The binder covers a largely helical surface of a bacterial rhodanese domain-containing protein, along with the neighbouring loops. This surface offers nonpolar patches, scattered charges and a loop whose backbone is open to hydrogen bonding.

Target sequence: MEHISADELHNRVANLSSEDLILDVRSPSEFNEGHIEGAQNTPHEEVTSEVDGLKTYKTVYVHCKMGGRAKMAAEALEGAGLENIVCVSDGGMQRWTDMGWPMVK

Starting antibody Fv: VH: EVQLVESGGGLVQPGGSLRLSCAASGFTSDLSPMHWVRQAPGKGLEWVASILAFVGRTSYADSVKGRFTISADTSKNTAYLQMNSLRAEDTAVYYCAREELDDDDDDDDDLLRLYWGQGTLVTVSS VL: DIQMTQSPSSLSASVGDRVTITCRASQSIFNFFAWYQQKPGKAPKLLIYSAGILASGVPSRFSGSRSGTDFTLTISSLQPEDFATYYCQQLGPSPPLTFGQGTKVEIK

This is the structural model for those sequences.
């Protein structure tokens, strides 16, 4: 599967369409404190229950705070048969916050 | 506290078989891969096999494909390594290892590390 | 597979010396990288994970850094208990896990 940084995700965000999904695998409380606009929240330990829904997207960008939960979730989803994953493996919402990039609540 | 305990090592003749077990406790996630890593006497660390038990996905080093089978019993939180057609070059200490998010008292759960067992010795000698 | 090229293979140093061990990954592994210490008859002990985070209970004389695909372990002032073999290891993006060849540190 493809691995990218939070900086590369930021570069791609303006060109994503409704065929793409940003999947935030942090906790709901972290998500509610601020997230990328249009992101869907599924805590990393629950992601495999979502495989059938996630298969309908062209590309699923999996991210978290600093990359660890995203790696774990992306590997589980790939193991469960999902083929359209891009893992945000370096940074995440910590980098997003540090750079002052746009977020919603 | 997380713990990994290997068992099942011993002396076996070439062509023989042995089954290793790795009992895990204290882990909070079923998503973590389990790994076997071996170290021959005086040599470095060599990855052997991995299992993502939740979905049953396995992978093997080329040196053991077709001879070794990794499996897991999630109800016992235990991984196994079935070793068949053993060769002298399979002589090593076998460690199990498991990925987990660091459970430090920090509020960040995003840093991955490996936890290791103590190892079990397999000796293949005629 | 991701190759981890570790150097040097061995070194001798005196107590109090600064020791530097390097490891290069054959492709980007981000911060999915660890340093281990291993003493004879023992399992590897984690020193540094996520390239630069000190594991709990590890003395502050140990530090790790990353520049691109180059990773460095530094012991700022070598102590007698630091003689061991040190391994680098990549922890992603997927199997196989790969290790450096090891660096044996001997105290003069």

Numbering runs sequentially along each chain and follows no antibody scheme. At the start, the heavy chain covers the target's C64 to G67 loop, the helix from G68 to A80, and H44, E45 and T48. The light chain meets target H3, I4, K71, S89 and D90. Every structure and outcome here is a computed prediction, untested by experiment. Each variant is compared with the template, the best design so far.

## Light-chain position 91

What follows from L to I at position 91, in light-chain CDR-L3?

Result: The variant is level with the template by the score and is set aside. The leucine's backbone hydrogen-bonds to target K71, whereas isoleucine only grazes that residue. This particular bond seems to count for little.

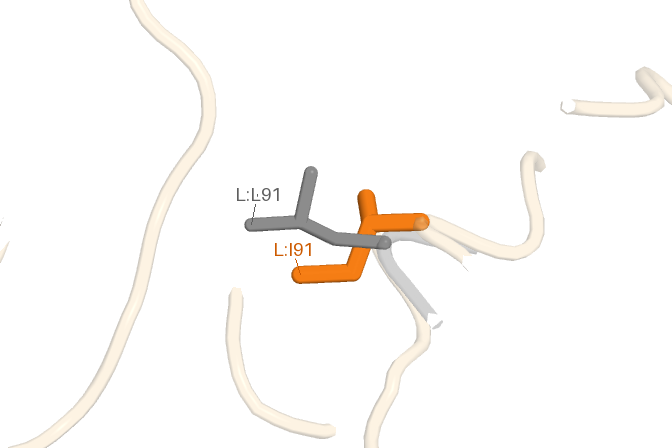
Light-chain L to I at position 91, with no target residue near enough to draw; close-ups show the old side chain in gray, the new in orange and target residues in blue. These views use one predicted model apiece and draw its polar contacts as dashes; the discussion ignores those that don't recur across predictions.

## Heavy-chain position 112

How does a polar edit fare in heavy-chain CDR-H3, L to N at position 112?

Result: Predicted binding is about the same, so the template stays. Leucine rests against target G68, K71 and M72, while asparagine keeps only G68. The contacts do not explain why this loss is tolerated.

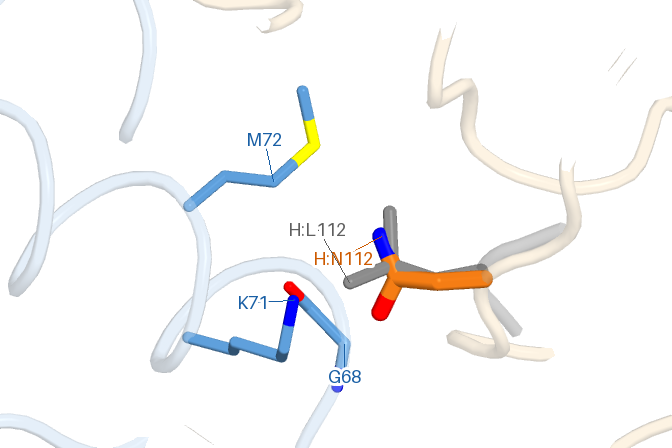
Heavy-chain L to N at position 112, with target G68, K71 and M72.

## Heavy-chain position 108

What happens when D to T at position 108 removes a charge from heavy-chain CDR-H3?

Result: The score hardly moves, and the edit is not kept. Aspartate forms a salt bridge with target K65, and threonine makes no lasting contact. Heavy-chain D109 takes over the bridge, which may cover the loss.

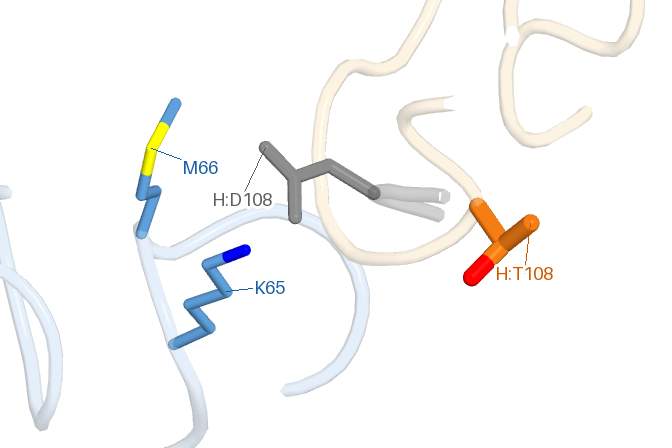
Heavy-chain D to T at position 108, with target K65 and M66.

## Light-chain position 30

What comes of trading a ring for an amide in light-chain CDR-L1, F to N at position 30?

Result: This variant is expected to bind about as well as the template, which stands. Phenylalanine lies against target H3, I4, S89 and D90. Asparagine keeps D90 and hydrogen-bonds to S89, perhaps offsetting the lost packing.

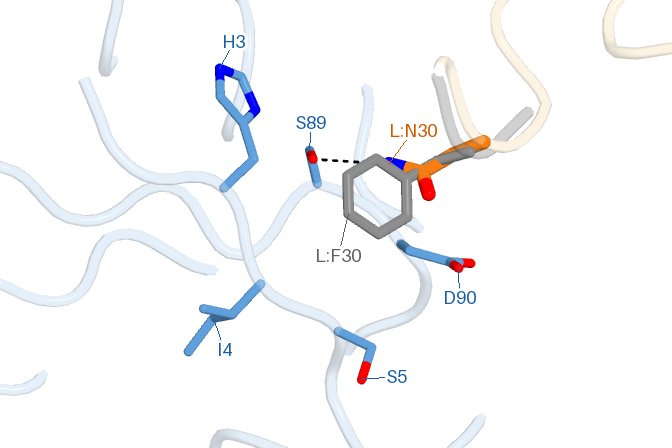
Light-chain F to N at position 30, with target H3, I4, S89 and D90.

## Heavy-chain position 112 again

What does L to I at position 112 do in heavy-chain CDR-H3?

Result: The variant is expected to be a stronger binder and becomes the template. Both side chains touch target G68, K71 and M72, so contacts alone do not explain the gain. Isoleucine branches nearer the backbone and may fit or steady the loop in a way that neither leucine nor asparagine does.

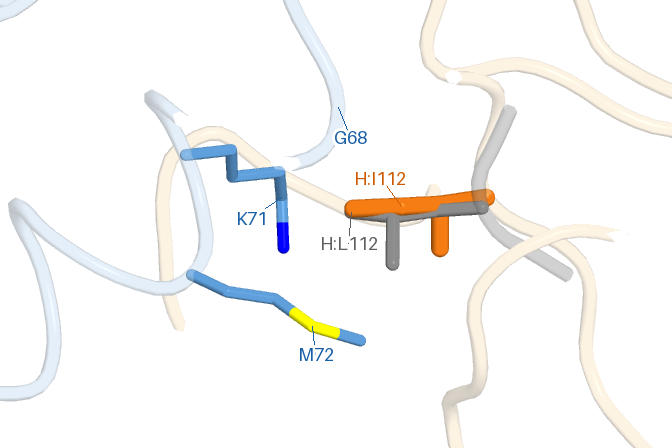
Heavy-chain L to I at position 112, with target G68, K71 and M72.

## Heavy-chain position 110

How does the design respond to D to T at position 110, in heavy-chain CDR-H3?

Result: It is inferior by the score, and aspartate stays. Aspartate nestles against target C64, K65, M66, G68 and R69, hydrogen-bonding to the backbone of all but C64 and forming a salt bridge with R69. Threonine merely brushes G68 and R69. Backbone NH groups beside an arginine make a natural site for a carboxylate, which a neutral hydroxyl probably cannot replace.

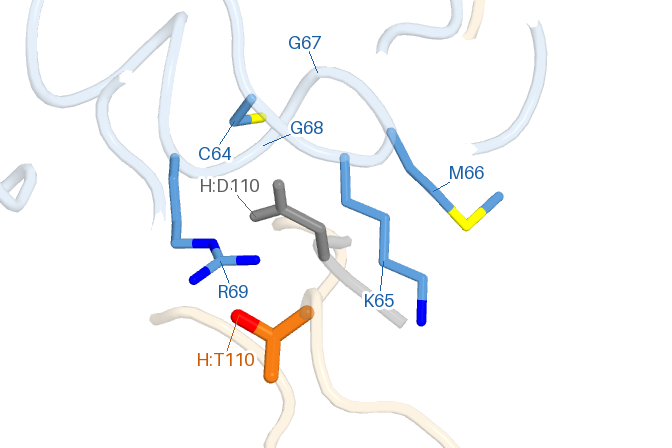
Heavy-chain D to T at position 110, with target C64 through R69.

## Heavy-chain position 108 again

What about a nonpolar edit in heavy-chain CDR-H3, D to L at position 108?

Result: Expected binding is essentially unchanged, and the template holds. Leucine finds no steady partner, giving up both the bridge to target K65 and an unfavorable closeness to target E30. These effects may cancel. Heavy-chain R57 also loses its bridge to target E78, at no evident net cost.

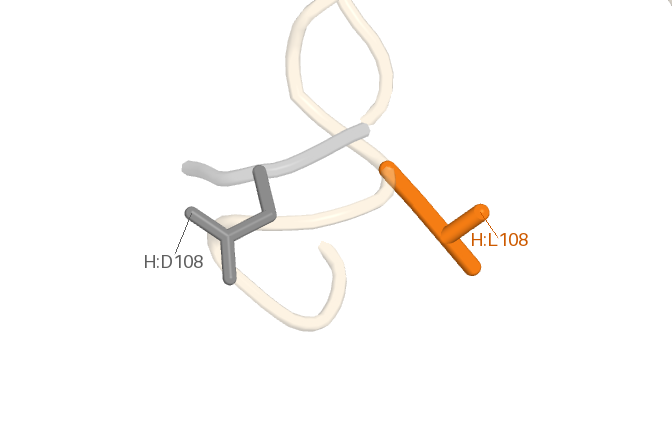
Heavy-chain D to L at position 108, with the old binder laid onto the new pose and no target residue near enough to draw.

## Heavy-chain position 55

What is the effect of V to N at position 55, in heavy-chain CDR-H2?

Result: A weaker binder is expected, so valine remains. Valine sits on target G79 and A80 at the helix end, while asparagine holds no stable contact. These small residues probably suit a nonpolar neighbour better than an amide that must shed water to approach.

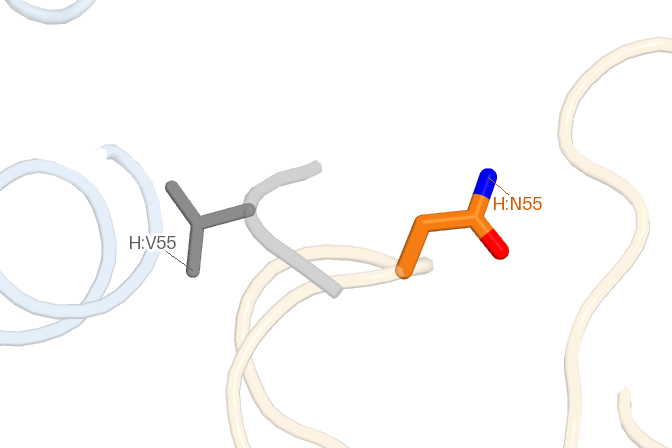
Heavy-chain V to N at position 55, with the old binder overlaid on the new pose and no target residue within drawing range.

## Heavy-chain 31 and light-chain 32

What happens when L to M at position 31 in heavy-chain CDR-H1 joins F to W at position 32 in light-chain CDR-L1?

Result: The pair is superior by the score, and both edits enter the template. Methionine keeps target H44 and E45 and touches M72 in place of A76. Tryptophan keeps target K71 and S89 and adds G67, while light-chain L91 loses its backbone bond to K71. A flexible chain and a broader ring may each fill space better, but neither edit can be credited alone.

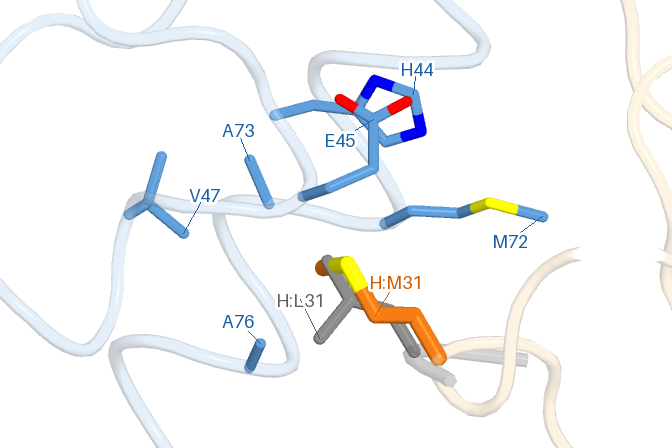
Heavy-chain L to M at position 31, with target H44, E45, M72 and A76.

## Light-chain position 30 again

What does an added hydroxyl do in light-chain CDR-L1, with F to Y at position 30?

Result: The variant is expected to be a weaker binder and is dropped. Tyrosine retains target H3, I4 and D90 and adds a hydrogen bond to the H3 backbone. Elsewhere, light-chain W32 gains contacts with target G68 and S89, but heavy-chain L111 leaves target M66. The contacts give no clear cause. Since asparagine is tolerated on an earlier template, bulk seems a likelier problem than polarity.

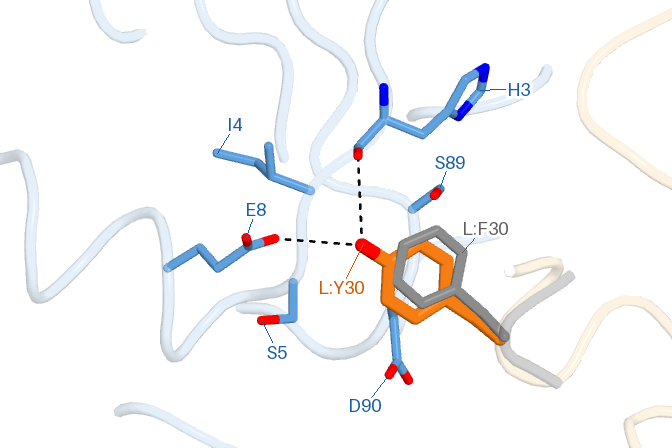
Light-chain F to Y at position 30, with target H3, I4, S5 and D90.

## Heavy-chain position 107

Where does D to S at position 107, in heavy-chain CDR-H3, leave the design?

Result: By the score it is on a par with the template, which is retained. Aspartate only skims target K65 and serine has no regular partner, so there is probably little to lose.

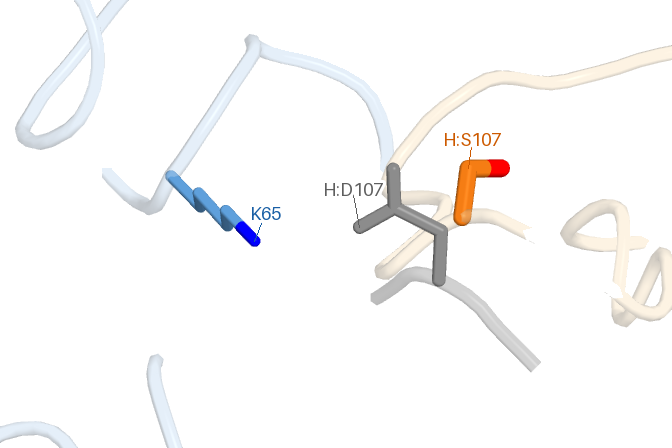
Heavy-chain D to S at position 107, with target K65.

## Heavy-chain position 110 again

How does a longer acid fare in heavy-chain CDR-H3, D to E at position 110?

Result: Predicted binding is weaker, and the template keeps aspartate. Glutamate preserves the salt bridge with target R69 and gains bonds to the G67 and G68 backbone, but loses the bond to K65 and the packing against G68. Taken with the threonine variant, this suggests that the loop selects for both charge and length.

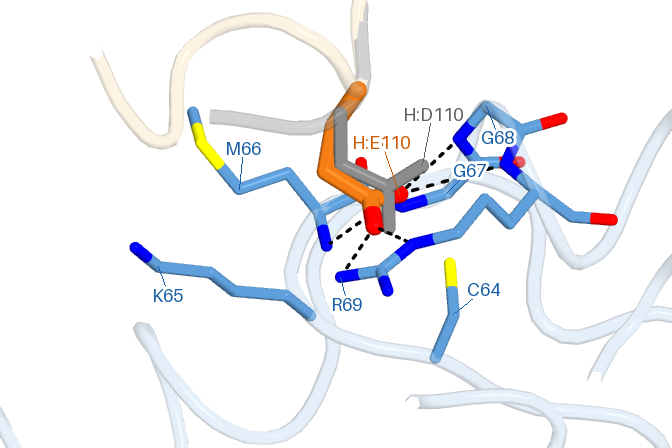
Heavy-chain D to E at position 110, with target C64 through R69.

## Heavy-chain positions 57 and 101

What do two heavy-chain edits do together, R to P at position 57 in CDR-H2 and L to H at position 101 in CDR-H3?

Result: The variant is far inferior by the score, and neither edit is kept. Proline touches target G79 but gives up arginine's packing and salt bridge with E78. Histidine loses leucine's hold on target G68, R69 and M72. Heavy-chain M31, F54 and V55 also lose target H44, T48 and G79, respectively. Proline may distort its loop, or histidine may be too polar for its patch, but the two effects cannot be separated.

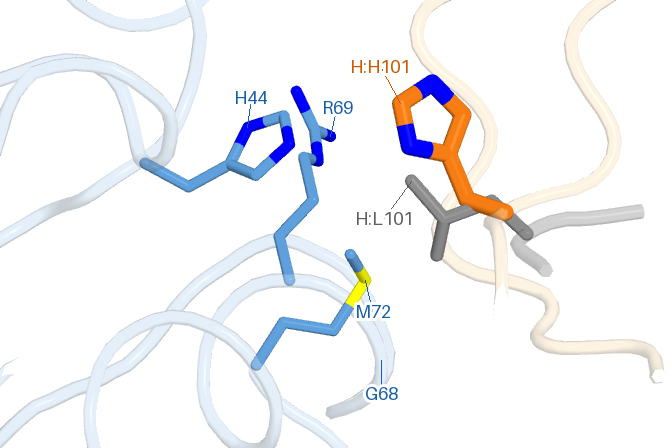
Heavy-chain L to H at position 101, with target H44, G68, R69 and M72.

## Light-chain position 92

What follows from G to L at position 92, in light-chain CDR-L3?

Result: This is expected to be a much stronger binder, and it becomes the template. Glycine offers only a backbone hydrogen bond to target K71, whereas leucine presses against both H3 and K71. Light-chain S94 now bonds to target K71, and light-chain W32 gains packing with target G68 and a bond to the S89 backbone. Heavy-chain I112 and light-chain P93 give up target K71 and H3, respectively. Leucine plausibly fills a gap and settles its neighbours.

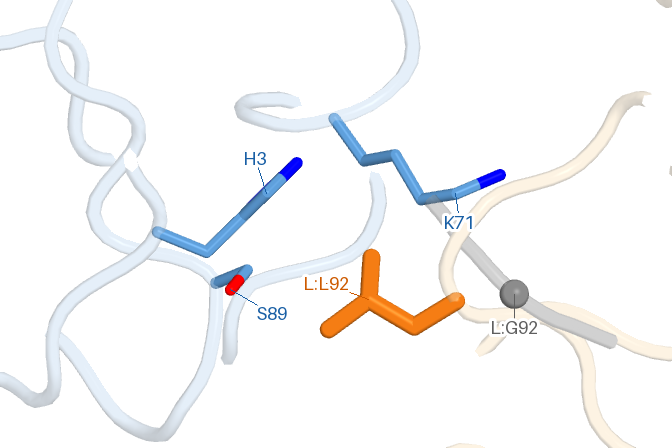
Light-chain G to L at position 92, with target H3, K71 and S89.

## Heavy-chain position 29

What does a positive charge do in heavy-chain CDR-H1, with S to K at position 29?

Result: The variant roughly ties with the template by the score and is not adopted. Serine scarcely reaches target M72, while lysine forms a salt bridge with E45. The cost of desolvating and ordering a lysine may cancel that attraction.

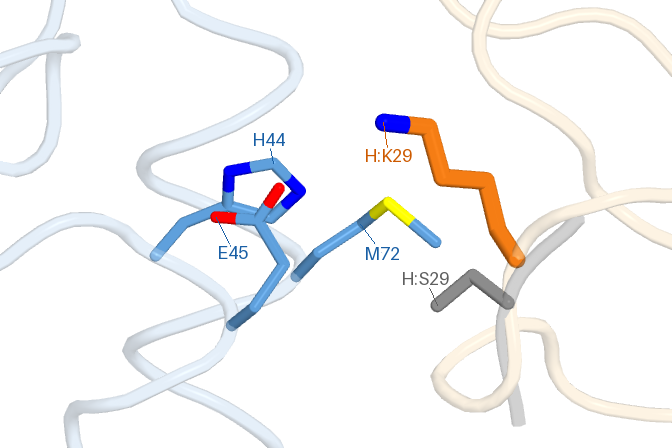
Heavy-chain S to K at position 29, with target H44, E45 and M72.

## What the predictions favor

The best design carries heavy-chain M31 and I112 with light-chain W32 and L92. It is expected to be a much stronger binder than the starting design, and its interface is predicted with confidence.

Final sequence: VH: EVQLVESGGGLVQPGGSLRLSCAASGFTSDMSPMHWVRQAPGKGLEWVASILAFVGRTSYADSVKGRFTISADTSKNTAYLQMNSLRAEDTAVYYCAREELDDDDDDDDDLIRLYWGQGTLVTVSS VL: DIQMTQSPSSLSASVGDRVTITCRASQSIFNWFAWYQQKPGKAPKLLIYSAGILASGVPSRFSGSRSGTDFTLTISSLQPEDFATYYCQQLLPSPPLTFGQGTKVEIK

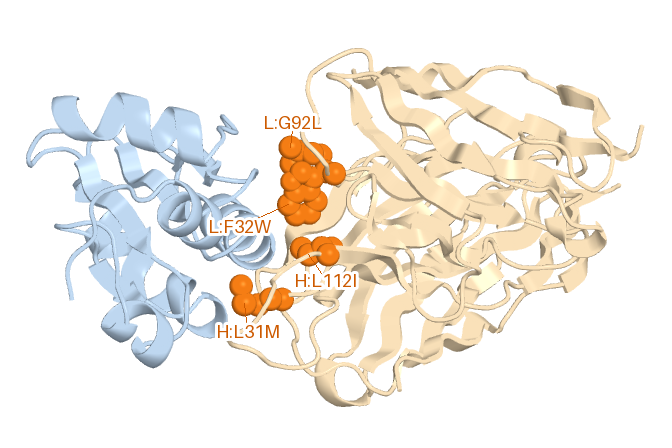
The whole final complex, with the target pale blue, the binder pale orange and side chains that differ from the start as orange spheres.

The predictions favor aspartate at heavy-chain 110, set against the target's loop backbone and R69. Along the target helix they favor nonpolar heavy-chain residues: M31, L101 and I112 around target M72, and V55 near G79. Heavy-chain E99 and R57 supply salt bridges to target K71 and E78. In the light chain, they favor leucine at 92 against target H3 and K71, with aromatic F30 and W32 nearby, though W32 is tested only together with heavy-chain M31.

The predictions argue against threonine or glutamate at heavy-chain 110, asparagine at heavy-chain 55, tyrosine at light-chain 30, and heavy-chain P57 combined with H101. The charge edits tried at heavy-chain 29, 107 and 108 make little difference. As modelled, this target rewards a precisely placed acid and well-fitted nonpolar packing more than extra salt bridges at the rim.